# Fitting a minibinder to the strands and loops of a YafO toxin

The surface this binder covers is a largely hydrophobic patch of β-strand side chains, bordered by loops that carry several acidic residues. It belongs to a YafO family toxin from an Enterobacterales type II toxin-antitoxin system. The binder is an 86-residue minibinder with three helices. Every structure and binding outcome here comes from computation, and nothing has been measured.

Target sequence: MCIEFGDIPIPPYHIQLKHPSHSDTIGRDKPMDRPRSARYEELHHIHFWQEGCVWEDDDGYQVQWNSTSDAFIIYSYFIDKDGDHHFYIIDILLDNAHNIIENNEQILKWVTIAKEFRLKNI

Starting binder: GRPSLPYFEATDVSSPEVKSAIAMFHEYIFGIDPTREEAAEIMREARAAGPRTREELFSVVARAILRIARRHRAAGRPRRRWARRR

In silico complex, binder last:
Amino acid sequence: MCIEFGDIPIPPYHIQLKHPSHSDTIGRDKPMDRPRSARYEELHHIHFWQEGCVWEDDDGYQVQWNSTSDAFIIYSYFIDKDGDHHFYIIDILLDNAHNIIENNEQILKWVTIAKEFRLKNI
Amino acid sequence: GRPSLPYFEATDVSSPEVKSAIAMFHEYIFGIDPTREEAAEIMREARAAGPRTREELFSVVARAILRIARRHRAAGRPRRRWARRR
């Protein structure tokens, strides 16, 4: 279980290493660390189920960190002025996602979108 | 206060397509809990439609999510509530 009372819904790395996601279709959730502005805007990519994924091990057990795909949901996270948590979906990558996120120009476009939305809501 | 996420009901389609798609994808991640077959359905439809822009992609995805949400409602499936975030 990655979410409890009072917890934010983004499970930390050590929880993902040991526990399944709360959803059959949501896998690894990883912060984007570069460039620094991506980290500042709290950009994340979530691995999303695509045909052909095998997320369970030989014993049928799934851990979130090992639940990987090449289809990503790009989102940013912030807490607004009222204390509400926002998970703002910025983009959806249907395939080839690992190659797409190597492009810094693309990441900076996402940073711009995230920053504009956050500034309107704080 | 209690944390909240923006929610979008299927009947509130007067919003701009981009806002609608974003709200519906928050619902998808945290609310309707689709099966893997439904997730594959969304991605196949988006790929087949061949969107040229982010807005076109989000419109296709939002429409698929709305259809799945209506299917779940008609079947009486409970929605997952994102856990309390206190």

At the start, binder helix 1 lies across target F48, I73, F87 and I89. Helix 2 runs from target D24 past W49 and E51 to L94, while helix 3 follows the target strand from I89 to I92. Each round mutates the reference, meaning the best design so far.

## Round 1: P34L

Binder P34, in the loop after helix 1, only grazes target T25. With leucine there, the design is expected to be a stronger binder and becomes the reference. L34 rests against target F48, and the pose shifts, bringing binder E9 onto target F117 and binder R54 onto target I113. The longer side chain probably helps by covering more of the hydrophobic patch.

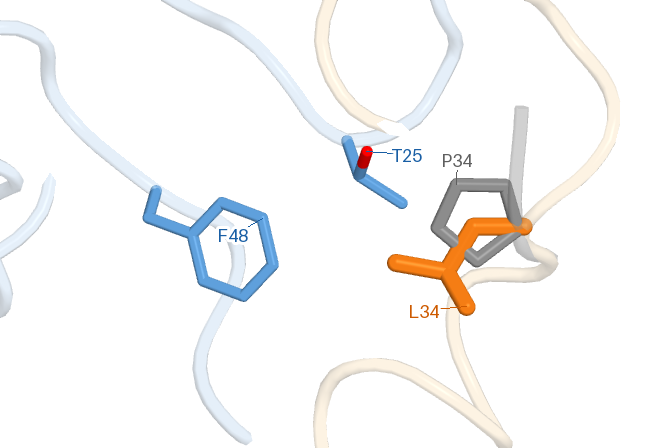
P34L beside target T25 and F48, with the old side chain gray, the new one orange and target residues blue. Here and below, any dashes link polar atoms that lie close in one sampled model; a bond that most other predictions lack is treated as absent in the text.

## Round 2: F25L, R44M and A46D

Binder F25 in helix 1 sits among target F48, I73 and I92; on helix 2, R44 forms a salt bridge with target E51 and A46 touches target L94. The modelled interaction gets much weaker, and no reliable pose emerges. Shrinking the aromatic, removing the salt bridge and putting a carboxylate against leucine could each contribute.

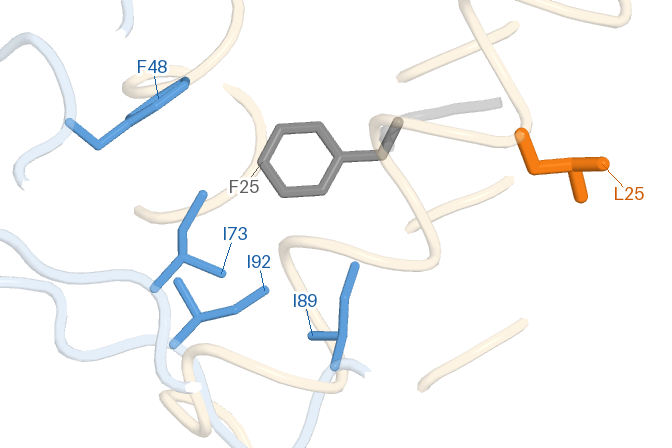
F25L, laid onto the reference pose, with target F48, I73, I89 and I92.

## Round 3: T11V

T11, in the binder's N-terminal loop, hydrogen-bonds to target Y88 and touches target F117. The predicted effect is neutral, and the reference stays. Valine lacks the hydroxyl and only brushes target Y88, which suggests that this hydrogen bond is worth little.

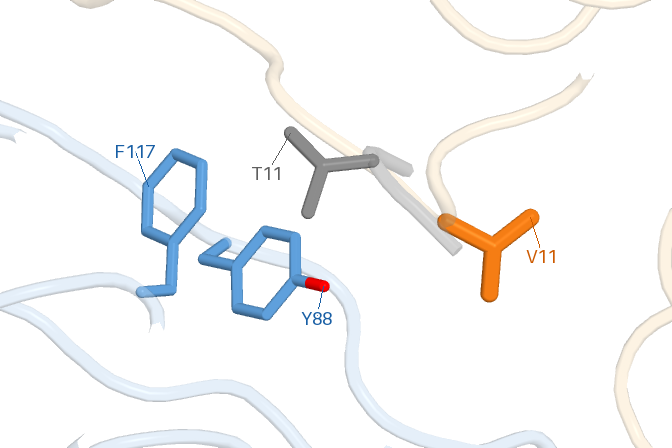
T11V with target Y88 and F117.

## Round 4: I29V, F30W and R54E

In binder helix 1, I29 contacts target I26 and I73, and the F30 backbone hydrogen-bonds to target H22. R54 in helix 3 bonds to the backbone of target I90 and touches target I113. This variant is expected to be a much weaker binder. In a shifted pose, V29 keeps its partners and W30 reaches target Y75 and F87, but E54 lies near target D91. Repulsion between the acids is plausible, though not isolated.

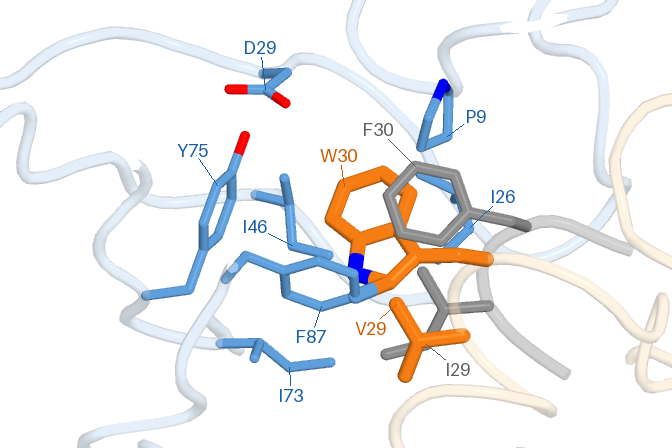
F30W and I29V amid target I26, I46, I73, Y75 and F87.

## Round 5: I32A, R36Q and A39N

Binder loop residue I32 has no consistent partner. On helix 2, R36 bonds to the target D24 backbone, leans on target W49 and pairs with target E56, while A39 nestles against target T25, F48 and W49. The predicted effect is strongly negative, leaving the binder's placement uncertain. Glutamine cannot keep the salt bridge, and asparagine may be too large and polar for the alanine's niche.

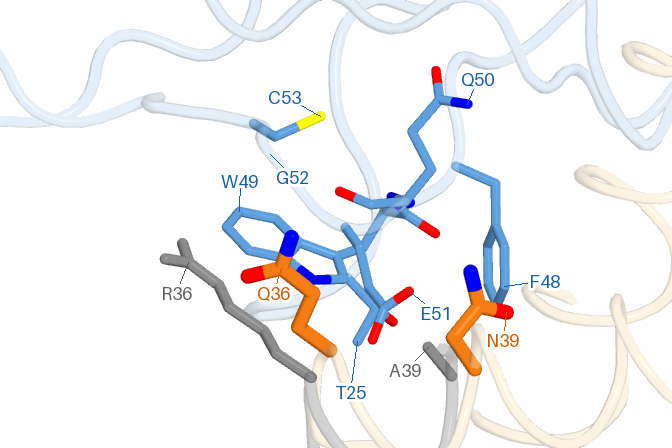
R36Q and A39N, superposed on the reference pose, near target T25, F48, W49 and E51.

## Round 6: F30L

Binder F30 holds target H22 through a backbone hydrogen bond. The modelled interaction is essentially unchanged, so the mutation is not kept. L30 makes the same bond, which needs no particular side chain, and that probably explains the tolerance.

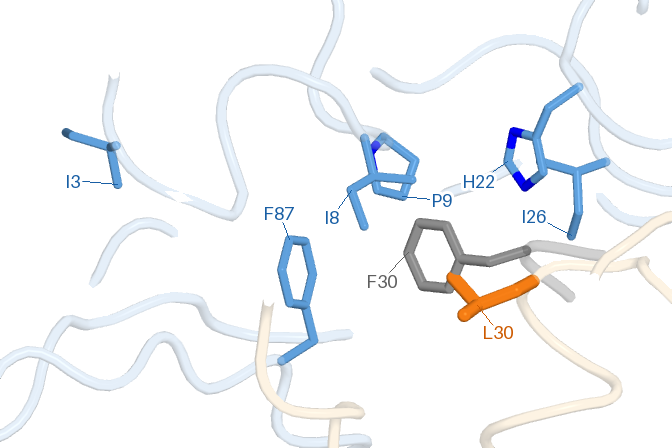
F30L with target P9, H22, I26 and F87.

## Round 7: S4R, F25A, M43S and R81A

Binder S4 skims target G6 and H85, and binder R81 has no stable contact. F25 and helix 2's M43 both cover target F48 and I92, with F25 also on target I73. The modelled interaction gets far weaker, with no dependable pose. Removing two large hydrophobic side chains from one patch is the likely cause, though their shares cannot be separated.

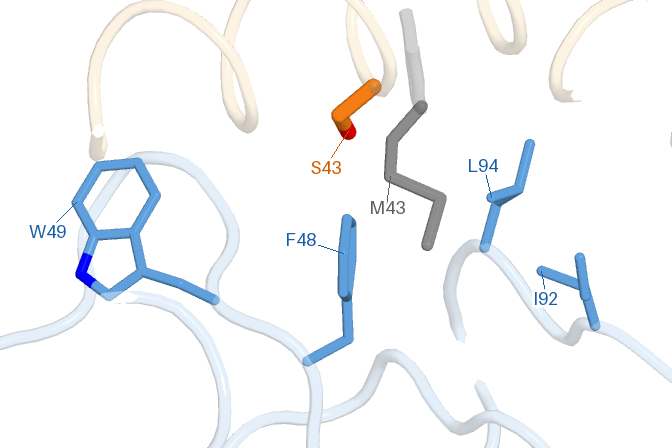
M43S with target F48, W49, I92 and L94.

## Round 8: E9P, R85L and R86E

Binder loop residue E9 lies against target F117, while the binder's terminal R85 and R86 have no lasting partners. Predicted binding stays about level, and the reference stands. The pose shifts, P9 grazes target Y88 and the last two residues remain free, so these side chains appear to matter little.

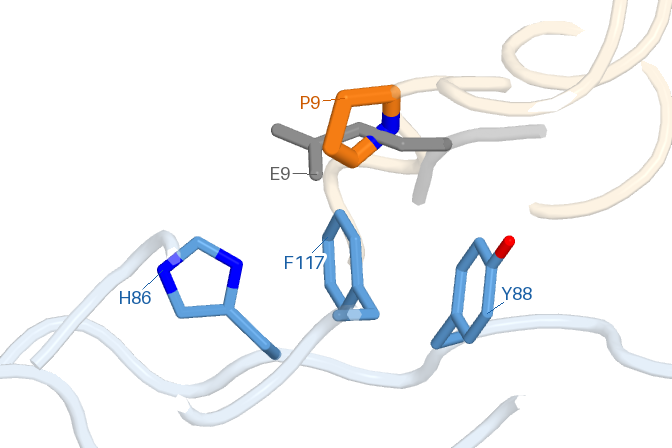
E9P near target H86, Y88 and F117.

## Round 9: A46Y

Binder A46 presents its methyl group to target L94. With tyrosine, the design is expected to be a much weaker binder. Y46 still touches target L94, but the pose shifts: binder L57 loses that leucine, and binder R44 no longer lies against target E51. The ring may not fit among its present neighbours.

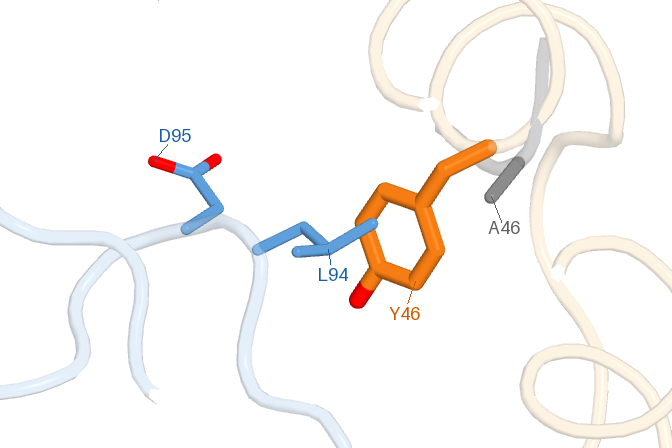
A46Y beside target L94 and D95.

## Round 10: S4H, H26S and R36L

Binder S4 lightly touches target G6 and H85, H26 in helix 1 covers target F87 and I89, and R36 engages target D24, W49 and E56. The predicted effect is about neutral, and nothing is carried forward. The binder adopts a different pose in which none of the new residues holds the target. The contacts do not explain the tie, so it says little about the old residues' value in the reference pose.

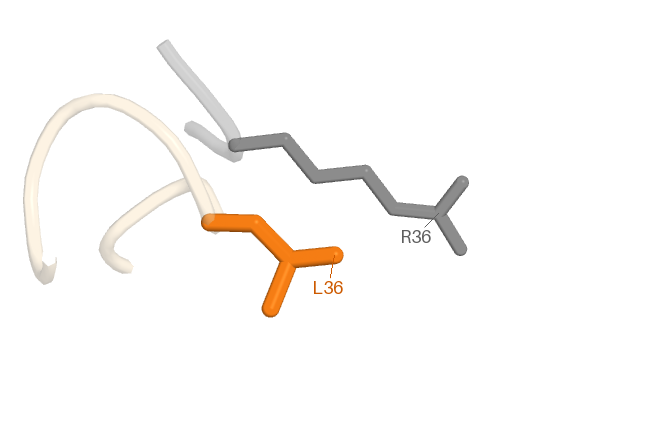
R36L, with the old binder laid onto the new pose and no target residue close enough to draw.

## Round 11: D12E, R36G and V61F

Binder loop residue D12 brushes target Y88, R36 meets target D24, W49 and E56, and V61 in helix 3 touches target I92. The modelled interaction weakens sharply. The binder docks differently, with no steady contact from any mutated position. Glycine may loosen helix 2, and phenylalanine may overfill the valine's space.

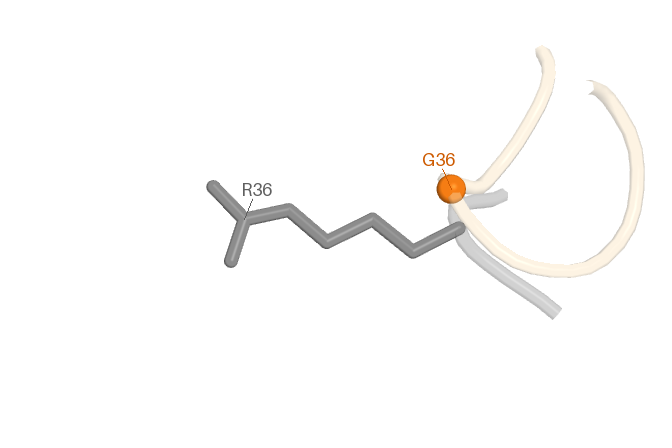
R36G, with the old binder superposed on the new pose and no target residue within drawing range.

## Round 12: F8N, M43V and L57I

Binder F8 reaches from its loop to target F87, M43 covers target F48 and I92, and L57 in helix 3 contacts target I92 and L94. The predicted effect is large and negative. In the shifted pose, N8 lets go, V43 meets target F48, Q50 and L94, and I57 keeps only target L94. Losing the aromatic contact and some cover over target I92 could both matter.

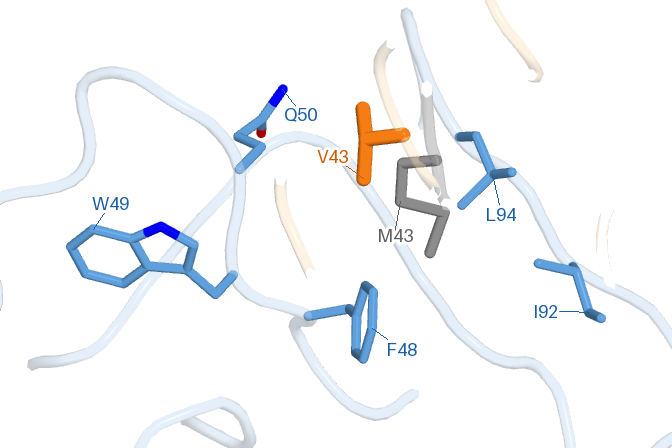
M43V among target F48, W49, Q50, I92 and L94.

## Round 13: S4R, F8P, F30L and A46Y

Binder S4 skims target G6 and H85, F8 touches target F87, the F30 backbone bonds to target H22, and A46 meets target L94. A far weaker binder is expected. The pose shifts, with R4 and P8 disengaged, L30 on target F87 and Y46 on target L94. Since F30L alone is neutral and A46Y alone is damaging, the tyrosine is a reasonable suspect, perhaps along with the loss of F8.

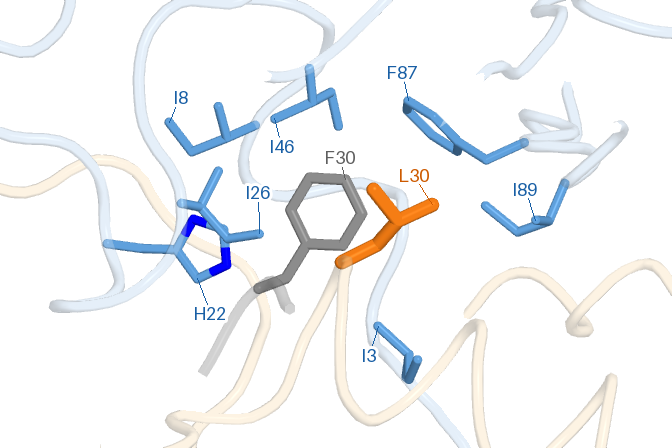
F30L surrounded by target H22, I26, I46, F87 and I89.

## Round 14: I29H, I32Y, A40R and R54D

Binder I29 contacts target I26 and I73, I32 has no regular partner, A40 in helix 2 touches target E51, and R54 holds target I90 and I113. The modelled interaction gets much weaker, and no pose can be trusted. Possible causes include a polar histidine against isoleucines and, as in round 4, an acid near target D91.

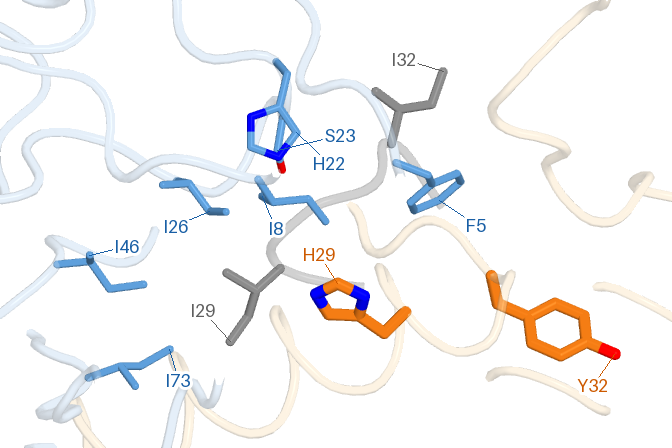
I29H and I32Y, placed on the reference pose, with target H22, S23, I26, I46 and I73.

## Round 15: F25Y

The ring of binder F25 lies against target F48, I73 and I92. Adding a hydroxyl has a negative predicted effect. The pose shifts and Y25 makes no stable contact, probably because this nonpolar site offers the hydroxyl no partner to repay its loss of water.

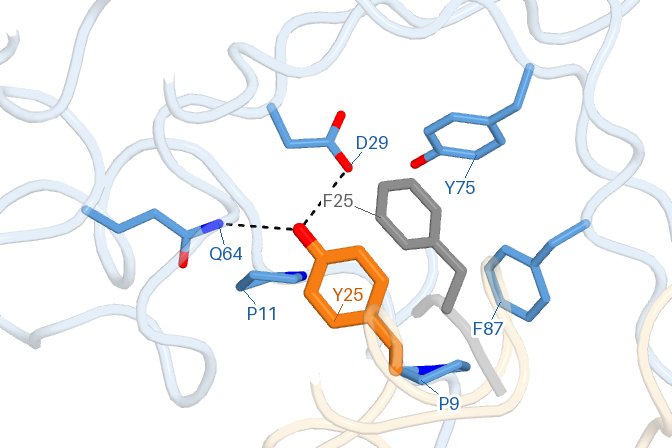
F25Y, with the old binder laid onto the new pose, near target P9, D29, Y75 and F87.

## Round 16: T11V, M43S, A46Y and L57R

Binder T11 contacts target Y88 and F117, M43 covers target F48 and I92, A46 touches target L94, and L57 spans target I92 and L94. The modelled interaction gets stronger, and all four mutations enter the reference.

In the shifted pose, Y46 hydrogen-bonds to the backbone of target I92 and L94 and lies along target L93, L94 and D95. R57 forms a salt bridge with target D91 and touches target L93. S43 makes only glancing contacts, and V11 has no steady one. Given round 9, the tyrosine seems to depend on its surroundings: replacing M43 and L57 may let it reach the target backbone, although no single mutation can be credited.

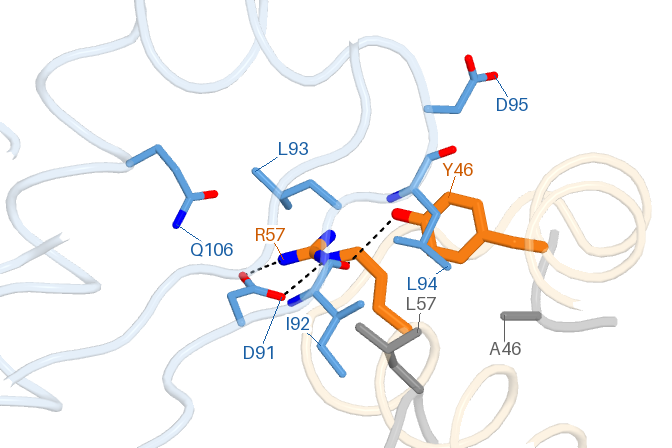
A46Y and L57R with target D91, I92, L93, L94 and D95.

## Round 17: P6A, E17D and Y46I

Binder P6 in the N-terminal loop and E17 in helix 1 lack steady contacts, whereas Y46 engages the target from I92 to D95. The variant is expected to be a weaker binder. The pose shifts, A6 grazes target H85, D17 stays free, and I46 touches only target L94. Isoleucine cannot replace the tyrosine's hydrogen bonds, which is the likeliest explanation.

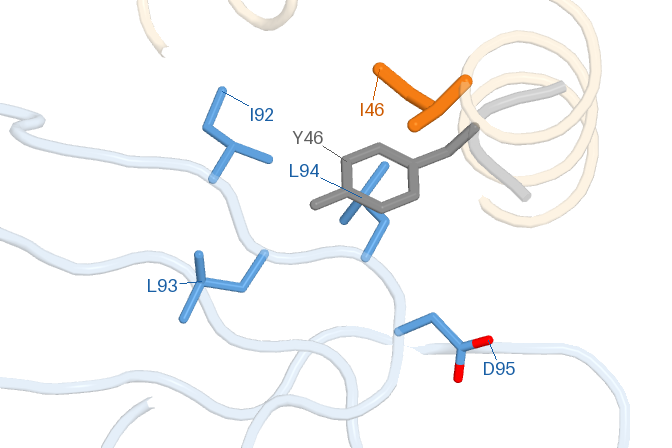
Y46I beside target I92, L93, L94 and D95.

## Round 18: P3R, I32G and A69D

Binder P3 and I32 sit in loops and A69 in helix 3, all without persistent target contacts. The predicted effect is positive, and this becomes the reference. R3 and D69 remain unengaged, and G32 merely brushes target S23. The pose shifts, however: binder F25 leaves target Y75 and F87 for target F48 and I73, and binder I22 gains target I89. The benefit looks indirect, perhaps through a more flexible loop, but the contacts do not identify its source.

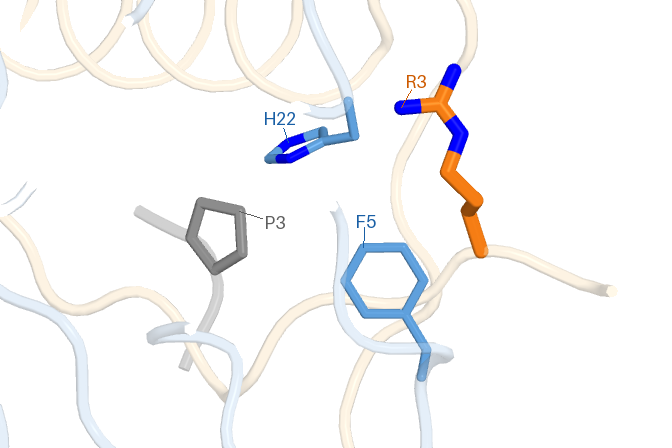
P3R, with the old binder laid onto the new pose, near target F5 and H22.

## Round 19: R85Q

R85, in the binder's tail, has no regular partner. The modelled interaction is about as strong as before, and the reference is retained. Q85 is also free. New contacts elsewhere, including a backbone hydrogen bond between binder E9 and target F87, bring no evident gain.

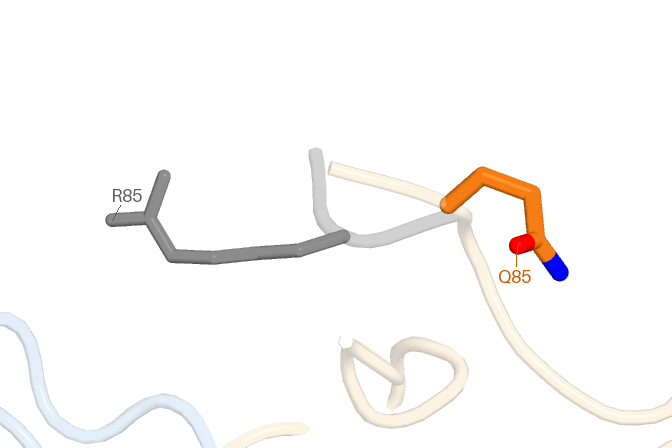
R85Q, with the old binder superposed on the new pose and no target residue near enough to show.

## The final design

The best design comes from round 18 and carries P3R, T11V, I32G, P34L, M43S, A46Y, L57R and A69D. It is expected to be a much stronger binder than the starting design, and its interface is predicted with confidence.

Final binder: GRRSLPYFEAVDVSSPEVKSAIAMFHEYIFGGDLTREEAAEISREYRAAGPRTREERFSVVARAILRIDRRHRAAGRPRRRWARRR

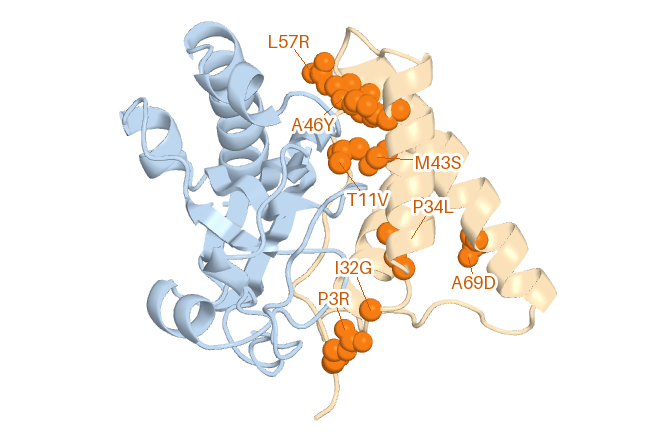
The final complex, with the target pale blue, the binder pale orange and side chains that differ from the start as orange spheres.

## What this target wants from a binder

The predictions favor a nonpolar centre. Binder F25 covers target F48, I73 and I92, supported by hydrophobic residues at binder positions 29, 30, 58 and 61 and a small alanine at 39. Leucine at binder position 34 extends the cover over target F48, and is the only gain traced to a single mutation.

Around that centre, they favor arginines facing the target's acids: binder R36, R44 and R57 pair with target E56, E51 and D91, respectively, while binder R54 bonds to the target I90 backbone. Tyrosine at binder position 46 adds hydrogen bonds to the target backbone, but is favored only in the combination that includes S43 and R57.

The predictions argue against a hydroxyl at binder position 25, and against that tyrosine at 46 while M43 and L57 remain. With less certainty, because the mutations come in groups, they also disfavor shrinking F25, losing F8, placing polar residues at 29 or 39, and putting an acid at 54 beside target D91.